This site poses a problem of mixed chemistry: a binder must cover a helical patch rich in leucine, isoleucine and valine while accommodating the arginines and acidic residues around it. The target is a serine/threonine protein kinase from Coriobacteriales, possibly just one domain of it.

Target sequence: MDPFLSQVAVTAVTSAVSIAVGWAMGGIKGAAKERAQAKAESDRSREEARKEAAQDRETTHQILKTLLYCRLADMHRRYVVDGVPCTPADKQEAEEVFREYHDVLGGNGSGTALYKEIMAAHVA

The starting design is a 67-residue minibinder that meets the site with two helices.

Starting sequence: RRRRRRRQKLLLKPVKPNLKRLEKAAADDDDDDDDDDDDDADADEVRKLARIARIVEKWIKDDDADQ

Backbone model:
């Protein structure tokens, strides 16, 4: 039997075993590292979602406060500046707008001044 | 007046998607093995914003319908 072929065969088997052992050991450590990385990414993703939700709430809050203020300003222009007669139903609407603006969203004193003038407007 | 209503519609436009996303996020956090009051405060805020958004949308929609 050719000793050169025997030595090549032993080297090939030894190399294949070493590769298989290395692959198995790398697979075990890789799986644990992958699991730890997935957990860390999940934790980071949840924190980013909470931060994003807080930003969305604040943005929505400010937009709605601005829109309610715009509504009060529109009613003020109509009933105070332009002098359109203000019915009891119109005054009830102004009260609802102001309640949402001031009591719910924490709107400032500029909207309170508008509301007071609307409520003092001439009743039709 | 049409310029004001168009601007109000533009301001309102992102509010619905934001609220839908916020409501979905609150539903995903409903897994409560403990009743933490802080989660209730966030859900209450989202409900208040959604209610006000519907009210504002109605006012803008009613103004357009009077045309």
């Amino acid at each position: 039997m050719d000793p050169f072929l025997s030595q090549v065969a032993v080297t090939a088997v030894t190399s294949a075993v070493s590769i298989a052992v290395g692959w198995a050991m790398g697979g075990i450590k890789g799986a644990a590292k992958e699991r730890a990385q997935a957990k860390a990414e999940s934790d980071r993703s949840r924190e980013e979602a909470r931060k994003e939700a807080a930003q969305d709430r604040e943005t929505t809050h400010q937009i709605l406060k601005t829109l309610l203020y715009c509504r009060l300003a529109d009613m003020h222009r109509r009933y105070v500046v332009d002098g359109v007669p203000c019915t009891p139903a119109d005054k009830q609407e102004a009260e609802e707008v102001f309640r949402e603006y001031h009591d719910v969203l924490g709107g400032n004193g500029s909207g309170t001044a508008l509301y007071k003038e609307i409520m003092a407007a001439h009743v039709a | 007046r049409r310029r004001r209503r168009r601007r109000q519609k533009l301001l309102l436009k992102p509010v619905k998607p934001n609220l839908k996303r916020l409501e979905k996020a609150a539903a995903d956090d409903d897994d409560d093995d403990d009743d933490d009051d802080d989660d209730d405060a966030d859900a209450d805020e989202v409900r208040k914003l959604a209610r006000i958004a519907r009210i504002v949308e109605k006012w803008i929609k009613d103004d357009d319908a009077d045309q």

All structures here are computed, so every effect on binding is a prediction rather than a measurement. Each mutant applies its edits to the current lead, the best binder so far.

## Mutant 1

What do R4S, L19N, L49M and W59S do to the starting design?

Prediction: The mutant ranks far lower and cannot be placed reliably on the target. In the starting design, binder W59 lies against target L68, R71 and V97, and binder R4 pairs with target D74. Serines probably replace neither, though L19N and L49M, both beside target T60, may contribute.

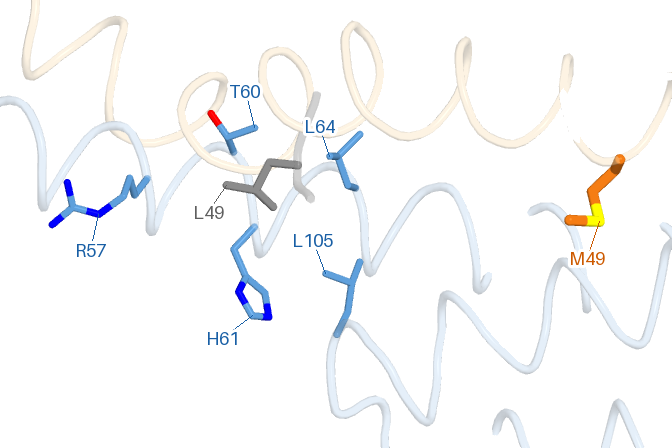
L49M, overlaid on the earlier pose, near target T60, H61 and L64, with the old side chain gray, the new orange and target residues blue. Here and below, any dashes link polar atoms that lie close in one sampled model; only those that persist from model to model count as bonds in the text.

## Mutant 2

How does the design fare with R1M, D42E, E45D and L49E?

Prediction: These edits are predicted to be strongly deleterious, leaving no dependable complex. Binder L49, on helix 2, covers target T60, H61 and L64, where burying a carboxylate would likely be costly. The two acid swaps beside target R57 cannot be judged separately.

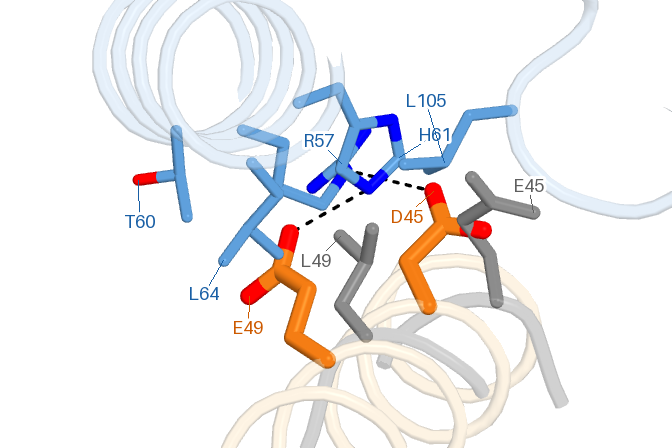
L49E and E45D beside target R57, T60, H61 and L64.

## Mutant 3

What follows from L11S, P14S, R51A and D63W?

Prediction: Predicted binding is sharply reduced, and the binder's placement becomes uncertain. The edits remove the leucine that meets target L67 and the charges that pair with target E100 and R71. These losses plausibly matter more than binder P14, which only grazes target I63.

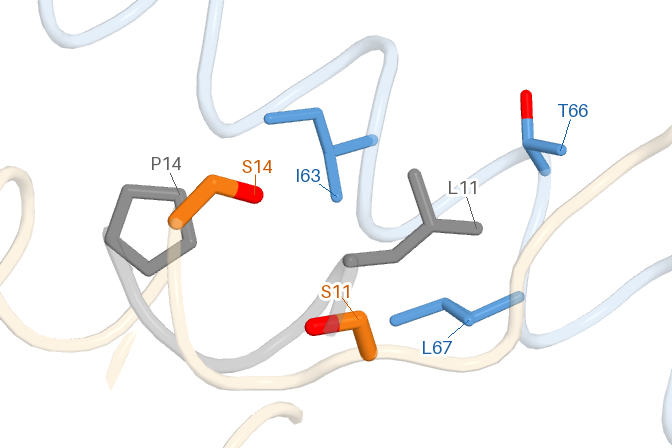
L11S and P14S with target I63, T66 and L67.

## Mutant 4

Where does a mutant carrying R4E, D42L and L49F rank?

Prediction: It ranks higher and becomes the current lead. Binder F49 keeps leucine's contacts with target T60, H61 and L64 and also reaches R57 and L105. The other edits give up salt bridges to target D74 and R57, leaving binder E4 near a like charge. The larger ring may compensate by filling the site better, though no mutant isolates it.

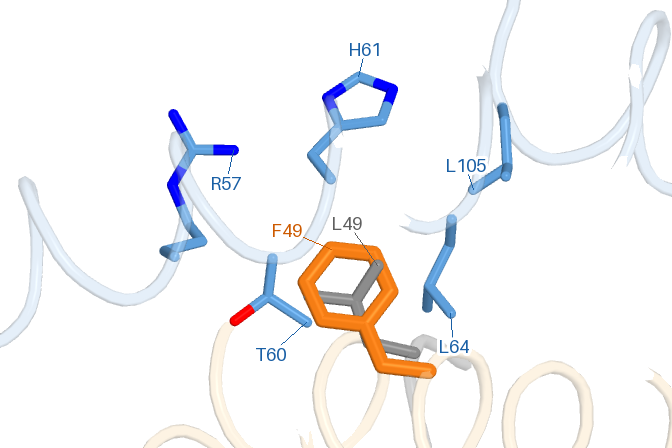
L49F among target R57, T60, H61, L64 and L105.

## Mutant 5

How do R1N, Q8M, V15A and W59Y affect the current lead?

Prediction: Predicted affinity is lower. Binder A15 gives up most of valine's contact with target I63 and L64, and binder Y59 loses target L68 while still hydrogen bonding to E93. Binder M8 adds target C70, and binder N1 only brushes target R77. These contacts single out no cause.

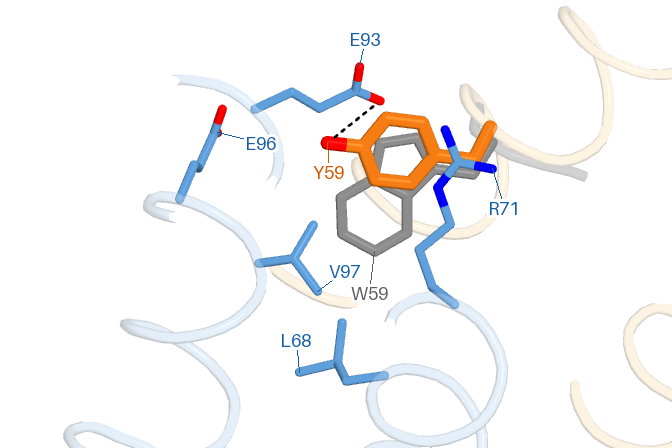
W59Y near target L68, R71, E93 and V97.

## Mutant 6

What is the effect of L22M, D29L and D39V?

Prediction: The set is predicted to be beneficial and is carried forward. Where aspartate had no stable partner, binder L29 on helix 1 rests against target R46 and R50, with a backbone hydrogen bond to R46. Arginine's hydrocarbon stem can support a leucine, which may explain the gain. Binder M22 keeps target D56 and R57 but loses A53, while binder V39 makes no lasting contact.

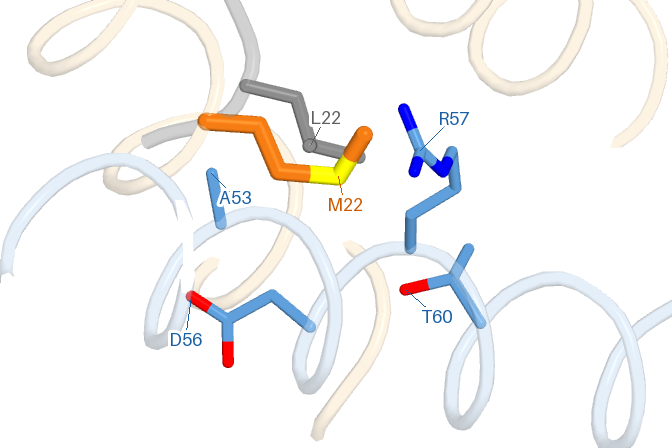
L22M beside target A53, D56, R57 and T60.

## Mutant 7

What happens with Q8L, L42E, F49L and D63T?

Prediction: The mutant is predicted to bind more weakly. Binder L49 no longer reaches target R57, H61 or L105, and D63T removes the salt bridge to target R71. These losses apparently outweigh a new salt bridge from binder E42 to target R57 and contact between binder L8 and target C70.

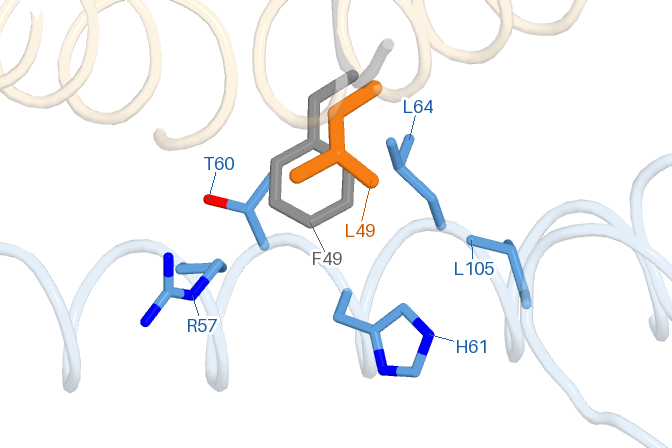
F49L among target R57, T60, H61, L64 and L105.

## Mutant 8

How does the current lead respond to L19T, D35W and Q67Y?

Prediction: Predicted affinity is far lower, with no convincing bound arrangement. Binder L19 only skims target T60, and binder loop residues D35 and Q67 have no stable target partners, so the contacts do not explain this result.

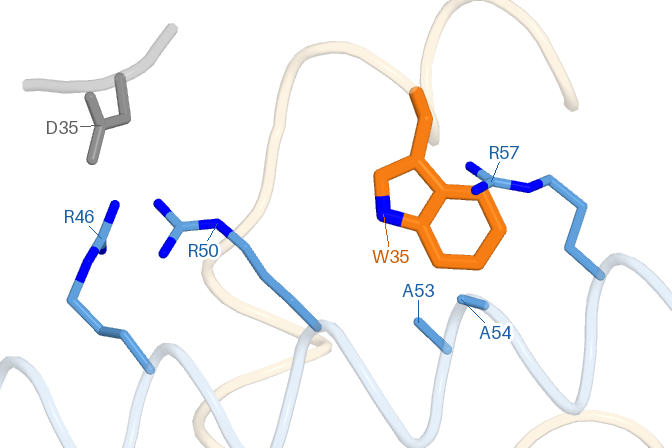
D35W, overlaid on the earlier pose, with target R46, R50, A53 and R57.

## Mutant 9

What comes of V15A, A26V, E45S and W59M?

Prediction: Predicted binding is improved, making this the current lead. Binder M59 keeps target R71 and V97 and trades L68 for E93 and E96, so a flexible chain may suit this partly polar surface. Binder A15 loosens contact with target T60, I63 and L64, binder S45 stays against target R57, and binder V26 has no stable partner. Elsewhere, binder R7 gains a salt bridge to target D74. The credit cannot be divided.

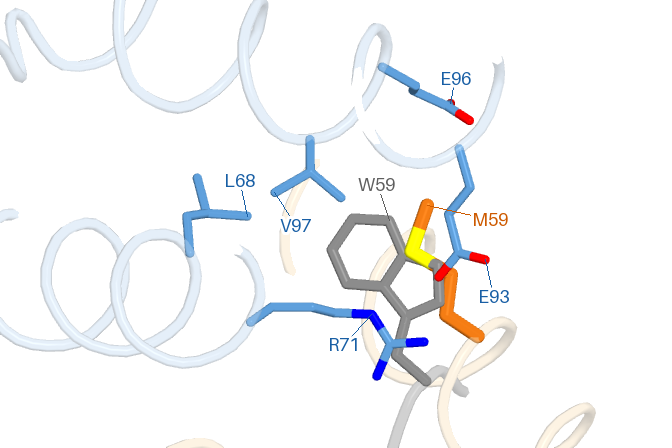
W59M near target L68, R71, E93, E96 and V97.

## Mutant 10

How do R1S, R7I and D32A change the ranking?

Prediction: The mutant ranks far lower, and no trustworthy complex emerges. In the current lead, binder R7 touches target C70 and pairs with D74, while binder loop residue D32 pairs with target R46. Removing both salt bridges together may be too costly, although neither is shown to be essential.

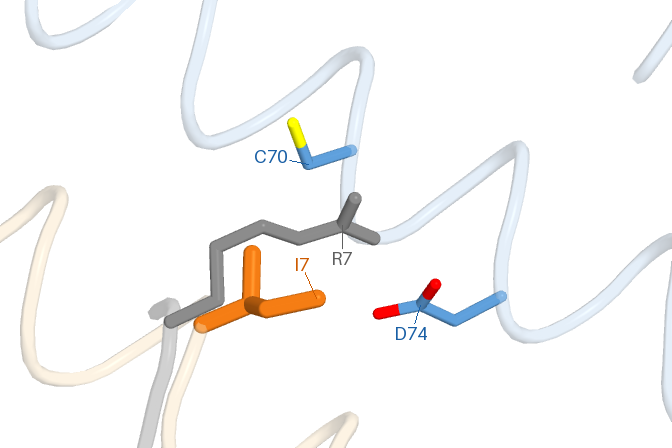
R7I, overlaid on the earlier pose, beside target C70 and D74.

## Mutant 11

What do R1W, D36E, S45I and F49Y do together?

Prediction: They are predicted to be deleterious. Binder Y49 keeps phenylalanine's contacts and adds a hydrogen bond to target H61, and binder I45 still meets target R57. However, D36E loses the loop's salt bridge to target R50. That loss, or the cost of stripping water from tyrosine's hydroxyl, could account for the decline.

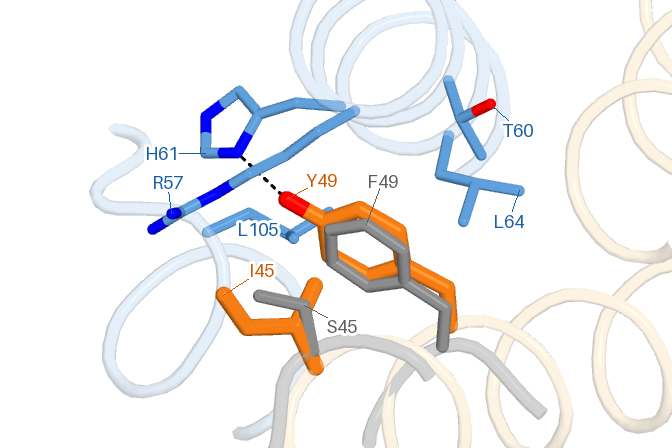
F49Y and S45I with target R57, T60, H61 and L64.

## Mutant 12

How does a mutant with R1S, P17A, D38E and K48D compare?

Prediction: It is predicted to bind more tightly and becomes the current lead. Binder E38, one carbon longer than aspartate, forms a salt bridge with target R50, while R1S removes a positive charge near target R78. Better charge matching is a plausible reason. Binder D48 touches target V104 as lysine did, and binder A17 makes no lasting contact.

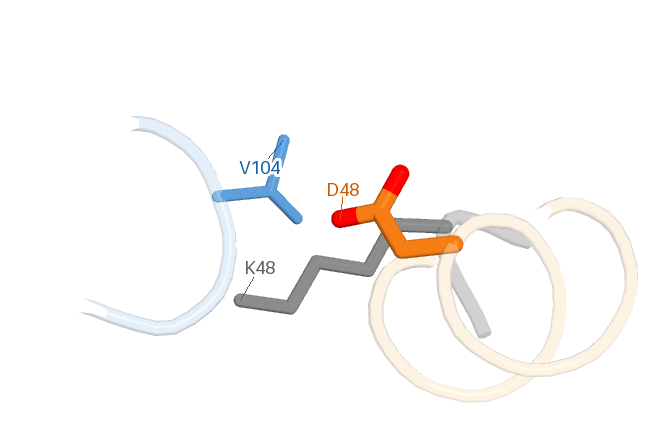
K48D beside target V104.

## Mutant 13

What results from L12F, L29A, A53L and M59Q?

Prediction: Predicted binding is reduced. Binder A29 releases target R46 and R50, and binder Q59 keeps target R71 but loses M75, E93 and V97. Binder F12 scarcely reaches target L67, and binder Q8 loses its hydrogen bonds to the target. Closer contact between binder L53 and target L64 seems insufficient to compensate.

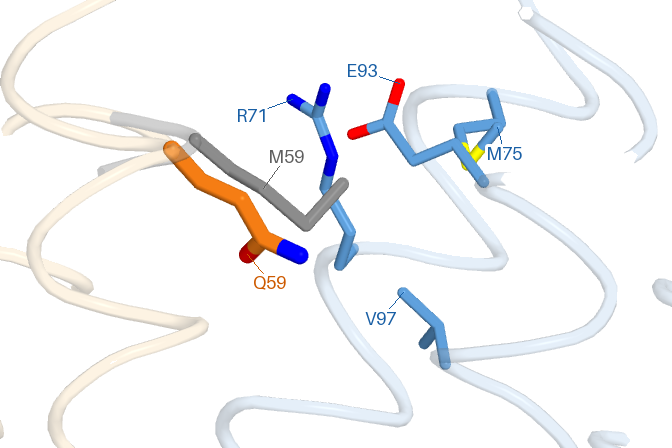
M59Q near target R71, M75, E93 and V97.

## Mutant 14

What is expected of L19I, R21K, S45D and D48K?

Prediction: The set is predicted to be roughly neutral, so the current lead stays. Binder K21 pairs with target E52 as well as D56, binder D45 pairs with target R57, and binder I19 settles against target T60. Binder K48 still meets target V104. The extra salt bridges may add little because water competes for their charges.

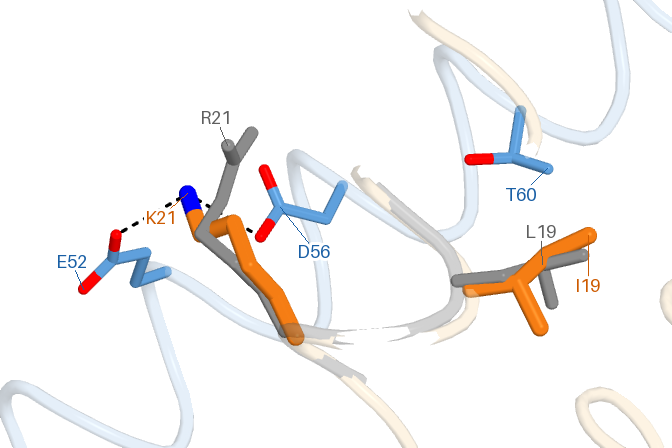
R21K and L19I with target E52, D56 and T60.

## Mutant 15

How does the design respond to S1Y, N18D and R51N?

Prediction: It is predicted to bind far more weakly, without a reliable position on the target. N18D replaces a hydrogen-bond partner of target T60 with a negative charge near target D56, and R51N removes the charge paired with target E100. Either could be responsible.

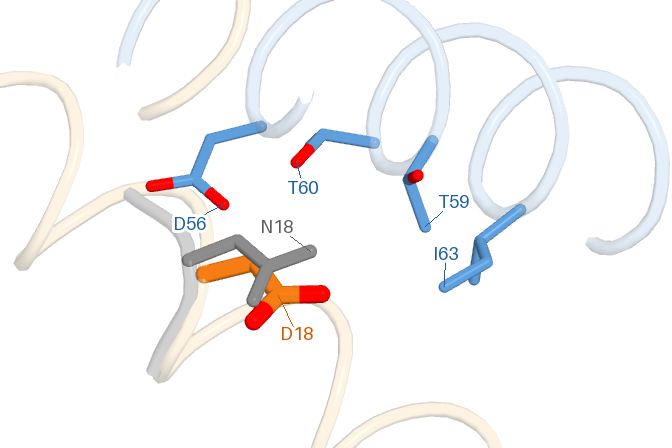
N18D, overlaid on the earlier pose, near target D56, T59, T60 and I63.

## Mutant 16

Where do Q8M, S45E, F49L and M59Y leave the design?

Prediction: It ranks lower. Binder M8 lacks glutamine's hydrogen bonds to target R71 and D74, and binder L49 again loses target R57, H61 and L105. Binder Y59 loses target M75 but hydrogen bonds to E96, and binder E45 pairs with target R57. The new polar contacts apparently do not repay the losses.

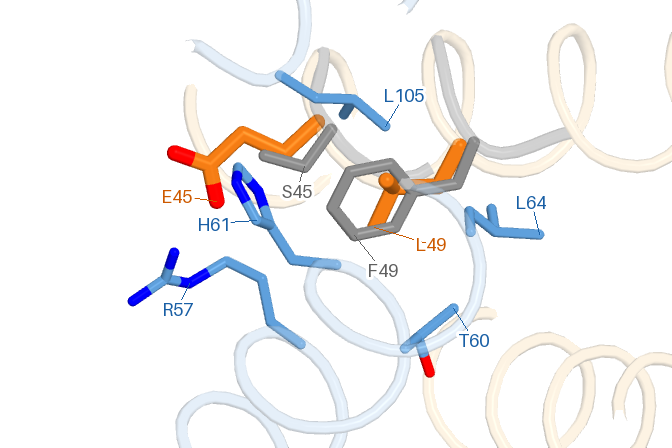
F49L and S45E among target R57, T60, H61, L64 and L105.

## What the target asks of a binder

The best design is mutant 12, which inherits the edits of mutants 4, 6 and 9. It ranks far higher than the start, and its interface is predicted with confidence.

Final sequence: SRRERRRQKLLLKPAKANLKRMEKAVADLDDDDDDDDEVDALADSVRDFARIARIVEKMIKDDDADQ

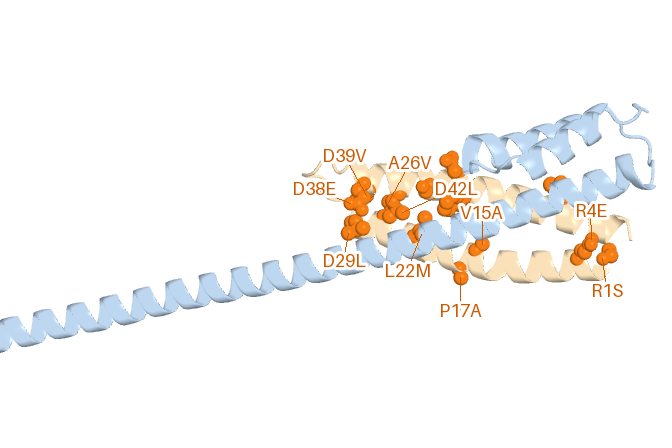
The final complex, with the target pale blue, the binder pale orange and side chains that differ from the start as orange spheres.

The predictions favor a nonpolar center, with binder L11, L12, F49, I52 and V56 covering target L64, L67, L68 and L105. Phenylalanine appears to suit binder position 49 best among the residues tried. Toward the ends of the site, the favored design places a flexible methionine at binder position 59 and a leucine at 29.

Around this center, the predictions favor matched polar partners. The amides of binder Q8 and N18 hydrogen bond to the target, binder D36 and E38 pair with target R50, and binder R21, R51 and D63 pair with target D56, E100 and R71, respectively.

Because edits always come in groups, the cautions are inferences. The predictions disfavor a charge at binder position 49, shrinking its ring back to leucine, replacing binder Q8 with a nonpolar residue, and removing the charge of binder R51. Extra salt bridges to target R57 come with no predicted gain, and the mutants that add one while giving up the phenylalanine rank lower.